Biochemist: How does a nanobody grip a surface where oily side chains sit beside charged ones and exposed loop backbone? It has to cover the nonpolar parts without stranding polar groups away from water. That is the problem at this site on a YCII-related domain-containing protein from Rhodobacterales.

The target sequence is: MPVANVVMFEFETSADLENWAEWYKRDGPFPNNEISLFVKTGETSAFGIASYPTEEDRVSGGKLRDALVKGDVPFKIKEIIPFGGPVLVEFIDGVLFPKRVK

The starting nanobody is: EVQLVESGGGLVQPGGSLRLSCAASGFNFLFYRMSWVRQAPGKGLEWVATINWKGNEKYYVDSVKGRFTISRDNAKKSLYLQMNSLRAEDTAVYYCARLSMLGDNPRSVEDVDHRGQGTLVTVSS

Structure prediction before any mutation:
């Protein structure tokens, strides 16, 4: 059963949010990530969802995120609030994941 | 302070091999794409190779494909270039280069925001 990080982001500016999205598009995702979404929810706010095959991978992904944002990076973040848990239901292109084998 | 220190250059005969190393300090090496760039005598900077932070995407200029291998060791904060089947036209000062985190072209010198002092590679009989 996959597990996910669900992360609430508040960026200092809208440019910081856009810079995170650009970096993640080019250099993401973190290792062993299966599905990753970064959803803009306001001018400076976003939710990130990242699924992993194991709890160890989920924890590692969160540690990498935290290490990244502590650095001198071009995406200044006002607040990060992470949650973690199992992915109970996953549809991809309208089909329950993992794909049904016929 | 960002520091990049290259080593491993020298004189080698055509067809020979060299391994360049770069020691990085003063920044979080893990999250940066890294490149090797070179400058032949009397020429401008030429991009040679780039590796992403995970080490799973590698890019090479056409003239070195199949002969050069870029690699990194994130635990040691080190970047490497294995150069095989060296040719006279590979003679240059080789620079370890850090790419801007917002750079969008891994195949050019335009996104380089820091480089070291360089190490000279001479390929000559």
């Amino acid at each position: 059963m996959p597990v996910a990080n669900v992360v609430m982001f508040e960026f200092e500016t809208s440019a910081d949010l856009e810079n995170w999205a650009e970096w993640y598009k080019r250099d993401g995702p973190f290792p062993n990530n299966e599905i990753s979404l970064f959803v803009k929810t306001g001018e400076t706010s976003a939710f990130g969802i990242a699924s992993y095959p194991t709890e160890e991978d989920r924890v590692s992904g969160g540690k990498l995120r935290d290490a990244l944002v502590k650095g001198d990076v071009p995406f200044k973040i006002k607040e990060i609030i992470p949650f973690g848990g199992p992915v109970l239901v996953e549809f991809i292109d309208g089909v329950l994941f993992p794909k049904r084998v016929k | 302070e960002v520091q990049l220190v290259e080593s491993g250059g020298g004189l080698v005969q055509p067809g020979g091999s060299l391994r360049l190393s770069c020691a990085a300090s003063g920044f979080n090496f893990l999250f940066y794409r890294m490149s090797w760039v070179r400058q032949a005598p009397g020429k401008g900077l030429e991009w040679v190779a780039t590796i992403n932070w995970k080490g799973n995407e590698k890019y090479y200029v056409d003239s070195v494909k199949g002969r050069f291998t870029i690699s990194r060791d994130n635990a040691k904060k080190s970047l490497y270039l294995q150069m095989n089947s060296l040719r006279a036209e590979d003679t240059a000062v080789y620079y370890c280069a850090r790419l801007s985190m917002l750079g969008d072209n891994p195949r050019s010198v335009e996104d380089v925001d820091h480089r070291g002092q360089g190490t000279l590679v001479t390929v000559s009989s």

Structural biologist: The structures and outcomes here are all computed, with nothing measured at the bench. Numbering runs sequentially along each chain, without an antibody scheme.

Initially, the binder's CDR1 lays Phe31 against a target helix and pairs Arg33 with target Asp27. In CDR2, Trp53 and Lys54 meet the target loop from Gly28 to Pro31. CDR3 reaches the target's Asn19, Trp23, Arg26, Val73 and Pro74.

Biochemist: What happens with methionine 101 to isoleucine plus glycine 103 to tryptophan, both in CDR3?

Structural biologist: Predicted affinity decreases sharply. Met101 originally rests against target Trp23, Val73 and Pro74, while the Gly103 backbone hydrogen-bonds to target Arg26. The variant has no reliable placement on the target, so its new contacts are unknown. The starting design remains our baseline.

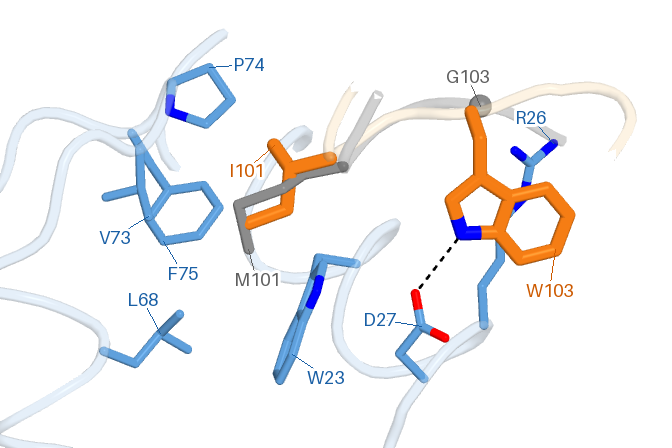
Methionine 101 to isoleucine and glycine 103 to tryptophan, with old side chains gray, new ones orange and target residues, including Trp23, Arg26 and Pro74, blue. In every panel, a dashed line is a polar contact in that particular model; the discussion ignores those that don't recur across predictions.

Biochemist: And glycine 103 to tryptophan alone?

Structural biologist: That underperforms the baseline in silico. No convincing complex emerges to show whether the bond to target Arg26 survives. Glycine allows unusual backbone angles, so a bulky replacement may strain the loop in this sequence context.

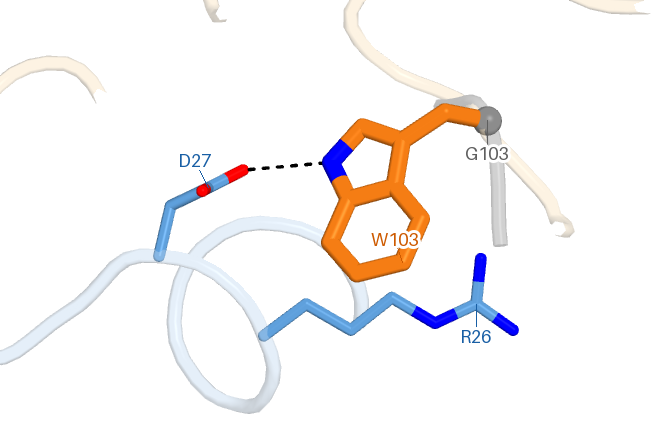
Glycine 103 to tryptophan, beside target Arg26 and Asp27.

Biochemist: What about tyrosine 32 to arginine, in CDR1, together with glycine 103 to tryptophan?

Structural biologist: This variant outperforms the baseline in silico, and both edits carry forward. Trp103 keeps the backbone bond to target Arg26, lies against Arg26 and Asp27, and hydrogen-bonds to Asp27. Binder Arg33 also gains a bond to the target's Arg26 backbone, and Met101 reaches target Phe75.

Tyr32 only grazes target Asp72, and Arg32 has no consistent target contact. Yet the tryptophan without it fares worse, so I infer that Arg32 acts indirectly, perhaps on loop shape.

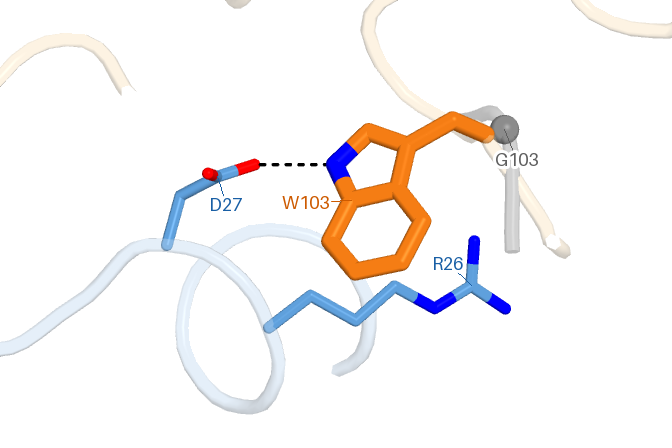
Glycine 103 to tryptophan, with target Arg26 and Asp27.

Biochemist: How does phenylalanine 31 to tyrosine fare?

Structural biologist: It is far less likely to bind, by the model. Phe31 nestles against target Leu64, Ala67 and Leu68, whereas the tyrosine variant cannot be placed with confidence. Those nonpolar side chains offer a hydroxyl no partner, which may explain the cost.

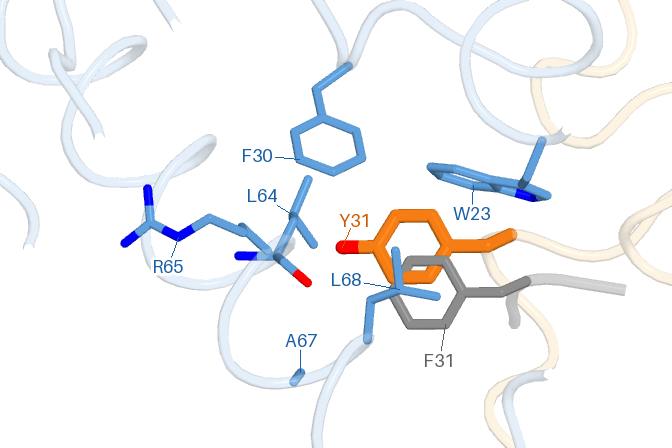
Phenylalanine 31 to tyrosine, near target Leu64, Ala67 and Leu68.

Biochemist: Suppose the edits are phenylalanine 31 to valine and lysine 54 to isoleucine?

Structural biologist: There is a large decrease in predicted affinity, with no dependable bound arrangement. Valine may be too short to reach the target's leucines. Lys54 hydrogen-bonds to the backbone of target Pro29 and leans on Pro31, and isoleucine's side chain cannot supply that bond. Either edit could be responsible.

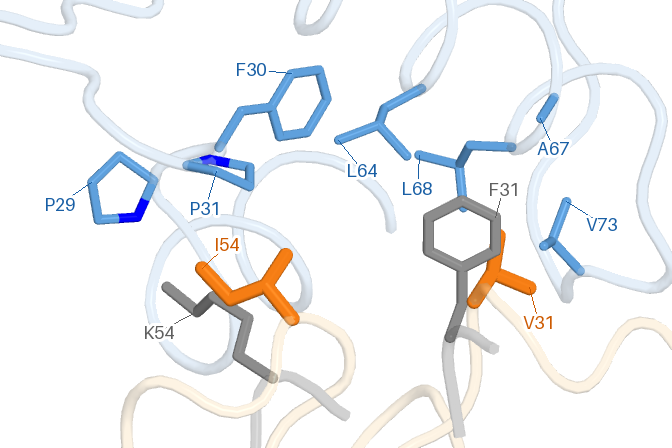
Phenylalanine 31 to valine and lysine 54 to isoleucine, with target Pro29, Pro31, Leu64 and Leu68.

Biochemist: In CDR3, what of methionine 101 to leucine with leucine 102 to isoleucine?

Structural biologist: The pair underperforms badly in silico. In the baseline, Met101 fits against target Trp23, Val73, Pro74 and Phe75. Leu102 touches target Asn19 and Pro74, and its backbone bonds to Arg26. The variant's docking is unresolved. Both edits preserve hydrophobicity but alter branching, which suggests that shape matters at one or both positions.

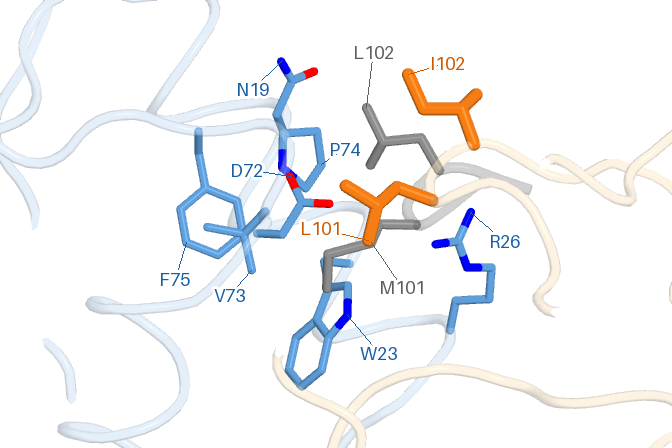
Methionine 101 to leucine and leucine 102 to isoleucine, among target Asn19, Trp23, Pro74 and Phe75.

Biochemist: And tryptophan 53 to tyrosine with methionine 101 to phenylalanine?

Structural biologist: By the model, binding becomes much less likely. Trp53 hydrogen-bonds to the target's Asp27 backbone and covers Asp27, Phe30 and Pro31. Tyr53 still touches Asp27, but bonds to the target's Pro29 backbone instead and loses Phe30 and Pro31. Phe101 trades target Phe75 for Leu68, while binder Leu102 picks up target Glu22 and Trp23. The new contacts apparently fail to compensate, though this variant cannot apportion blame.

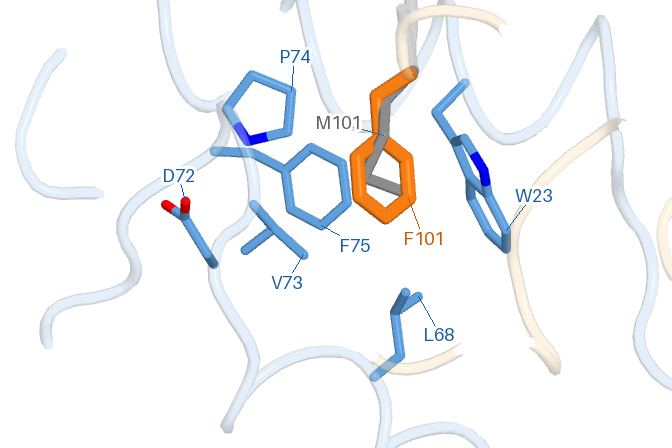
Methionine 101 to phenylalanine, with target Trp23, Leu68, Val73, Pro74 and Phe75.

Biochemist: What do arginine 33 to asparagine and tryptophan 53 to arginine do together?

Structural biologist: Predicted affinity decreases steeply, and the binder's position becomes uncertain. Asparagine cannot reproduce Arg33's salt bridge with target Asp27, and arginine lacks the broad indole that Trp53 lays on the target loop. Both losses plausibly contribute.

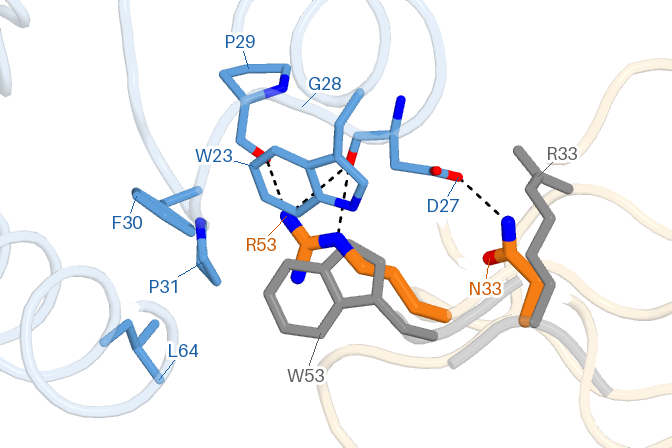
Tryptophan 53 to arginine and arginine 33 to asparagine, near target Asp27, Phe30 and Pro31.

Biochemist: What about tryptophan 53 to tyrosine by itself?

Structural biologist: It greatly underperforms in silico, here without a trustworthy complex. This isolates position 53, where being aromatic seems insufficient. The indole probably has the geometry to donate a bond to the target's Asp27 backbone while also covering Phe30 and Pro31.

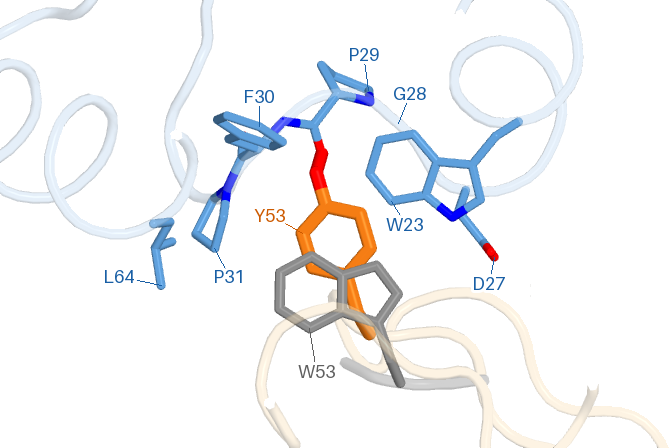
Tryptophan 53 to tyrosine, beside target Asp27, Pro29, Phe30 and Pro31.

Biochemist: And tryptophan 53 to arginine with lysine 54 to arginine?

Structural biologist: That variant is much less likely to bind, by the model, and its contacts cannot be read reliably. Position 54 stays positive, but both of CDR2's contacts with the target loop change shape. Losing the indole could suffice, although the effect of Arg54 is not separated.

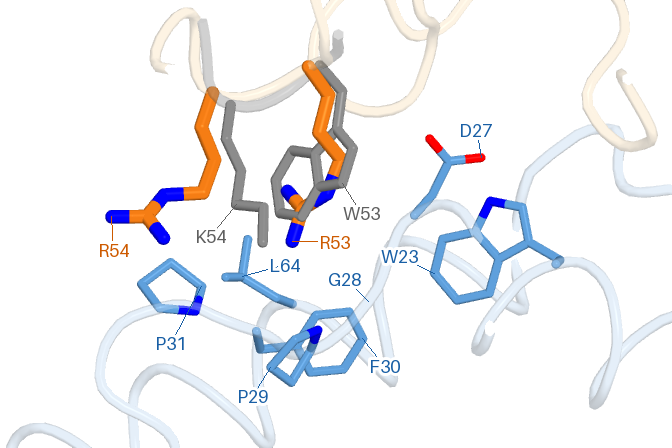
Tryptophan 53 to arginine and lysine 54 to arginine, along target Asp27 through Pro31.

Biochemist: How does aspartate 104 to lysine, in CDR3, compare?

Structural biologist: Predicted affinity increases, and this becomes the baseline. Old and new side chains alike only brush target Arg26, while binder Phe31 gains contact with target Trp23. The local contacts do not explain the gain, since an arginine neighbour would ordinarily favor aspartate. Longer-range electrostatics or loop shape may be involved.

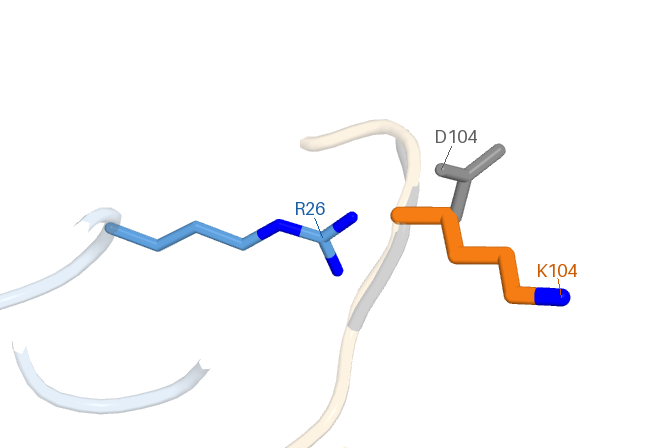
Aspartate 104 to lysine, near target Arg26.

Biochemist: What follows from phenylalanine 31 to arginine plus leucine 102 to methionine?

Structural biologist: In silico, it underperforms by a wide margin, with no settled binding geometry. Phe31 now touches target Trp23, Leu64, Ala67 and Leu68, probably a poor home for a charge. Methionine might also disturb the fit that Leu102 has against target Asn19 and Pro74.

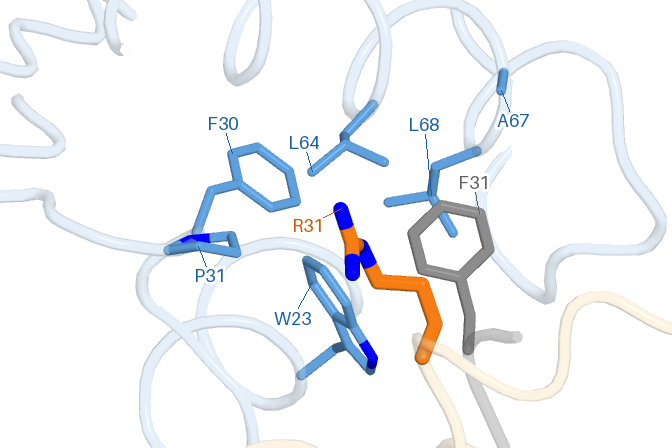
Phenylalanine 31 to arginine, with target Trp23, Leu64, Ala67 and Leu68.

Biochemist: And phenylalanine 31 to isoleucine with tryptophan 103 to arginine?

Structural biologist: The model makes binding far less likely and offers no credible placement. Isoleucine is nonpolar but lacks the flat ring that meets the target helix. Arginine removes the indole lying against target Arg26 and Asp27, and might repel Arg26. Their individual costs are unknown.

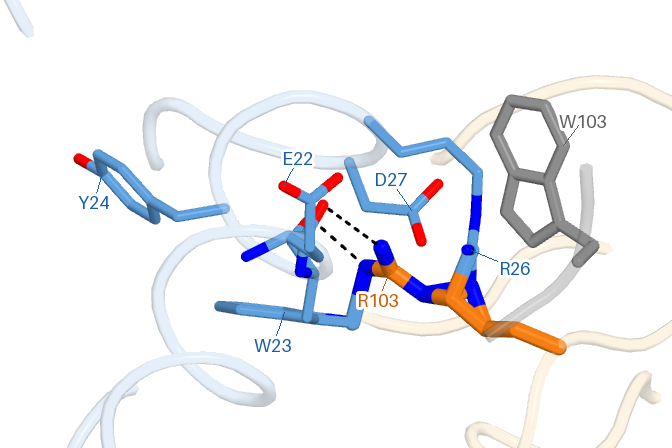
Tryptophan 103 to arginine, near target Trp23, Arg26 and Asp27.

Biochemist: What about asparagine 28 to aspartate in CDR1, with serine 108 to glycine in CDR3?

Structural biologist: This variant is more likely to bind, by the model, so both edits join the baseline. Binder position 28 just skims target Ala67 before and after, and position 108 has no stable target contact in either form. Binder Phe31 actually loses target Trp23, and Met101 loses target Val73. The contacts leave the gain unexplained, and neither edit can claim it alone.

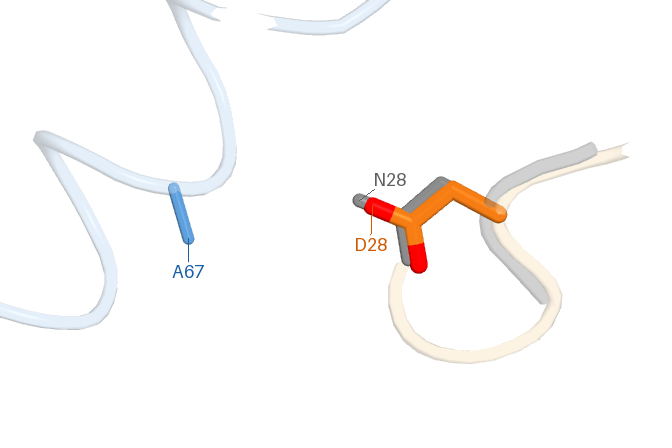
Asparagine 28 to aspartate, beside target Ala67.

Biochemist: How does arginine 33 to glutamate do?

Structural biologist: Predicted affinity decreases. Arg33 bonds to the target's Arg26 backbone and forms a salt bridge with Asp27. Glu33 gives up both and puts a negative charge near that aspartate. Binder Leu102 gains target Glu22 and Trp23, but the lost bonds and likely repulsion seem to outweigh this.

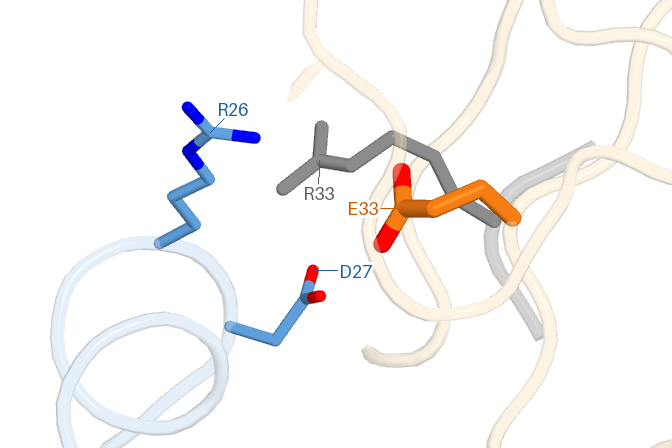
Arginine 33 to glutamate, with target Arg26 and Asp27.

Biochemist: And lysine 54 to aspartate?

Structural biologist: It underperforms the baseline in silico. Lys54 hydrogen-bonds to the backbone of target Gly28 and Pro29 and rests on Pro31, whereas Asp54 scarcely reaches Pro31. Backbone carbonyls need a donor, so a short carboxylate is presumably a poor match.

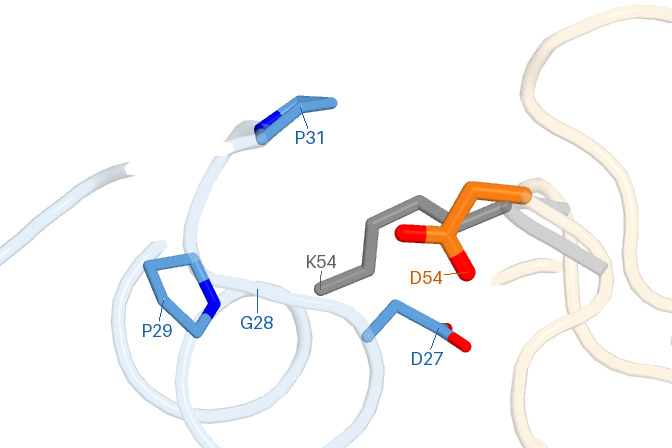
Lysine 54 to aspartate, near target Gly28, Pro29 and Pro31.

Biochemist: Which design comes out best overall?

Structural biologist: The one combining asparagine 28 to aspartate, tyrosine 32 to arginine, glycine 103 to tryptophan, aspartate 104 to lysine and serine 108 to glycine. It far outperforms the start in silico, with moderate confidence in its predicted interface.

Its sequence is: EVQLVESGGGLVQPGGSLRLSCAASGFDFLFRRMSWVRQAPGKGLEWVATINWKGNEKYYVDSVKGRFTISRDNAKKSLYLQMNSLRAEDTAVYYCARLSMLWKNPRGVEDVDHRGQGTLVTVSS

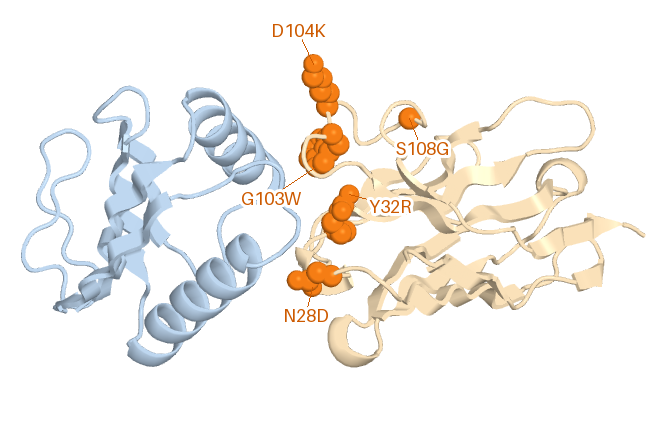
The whole final complex, with the target pale blue, the binder pale orange and side chains that differ from the start as orange spheres.

Biochemist: So what does this target want from a binder?

Structural biologist: The predictions favor closely fitted nonpolar groups alongside hydrogen-bond donors. On the binder, that means phenylalanine at 31 for the target's Leu64, Ala67 and Leu68, and arginine at 33 for its Asp27. Tryptophan at 53 and lysine at 54 cover the target loop and bond to backbone there. Flexible Met101 and neighbouring Leu102 suit the patch around target Pro74, though they change only in paired edits.

Tryptophan at 103 is favored against target Arg26 and Asp27 when binder Arg32 accompanies it. At the binder's margins, the predictions prefer Lys104, and Asp28 together with Gly108, for unclear reasons. They argue against tyrosine at 31 or 53, against negative charge at 33 or 54, and against assuming that similar hydrophobic side chains are interchangeable.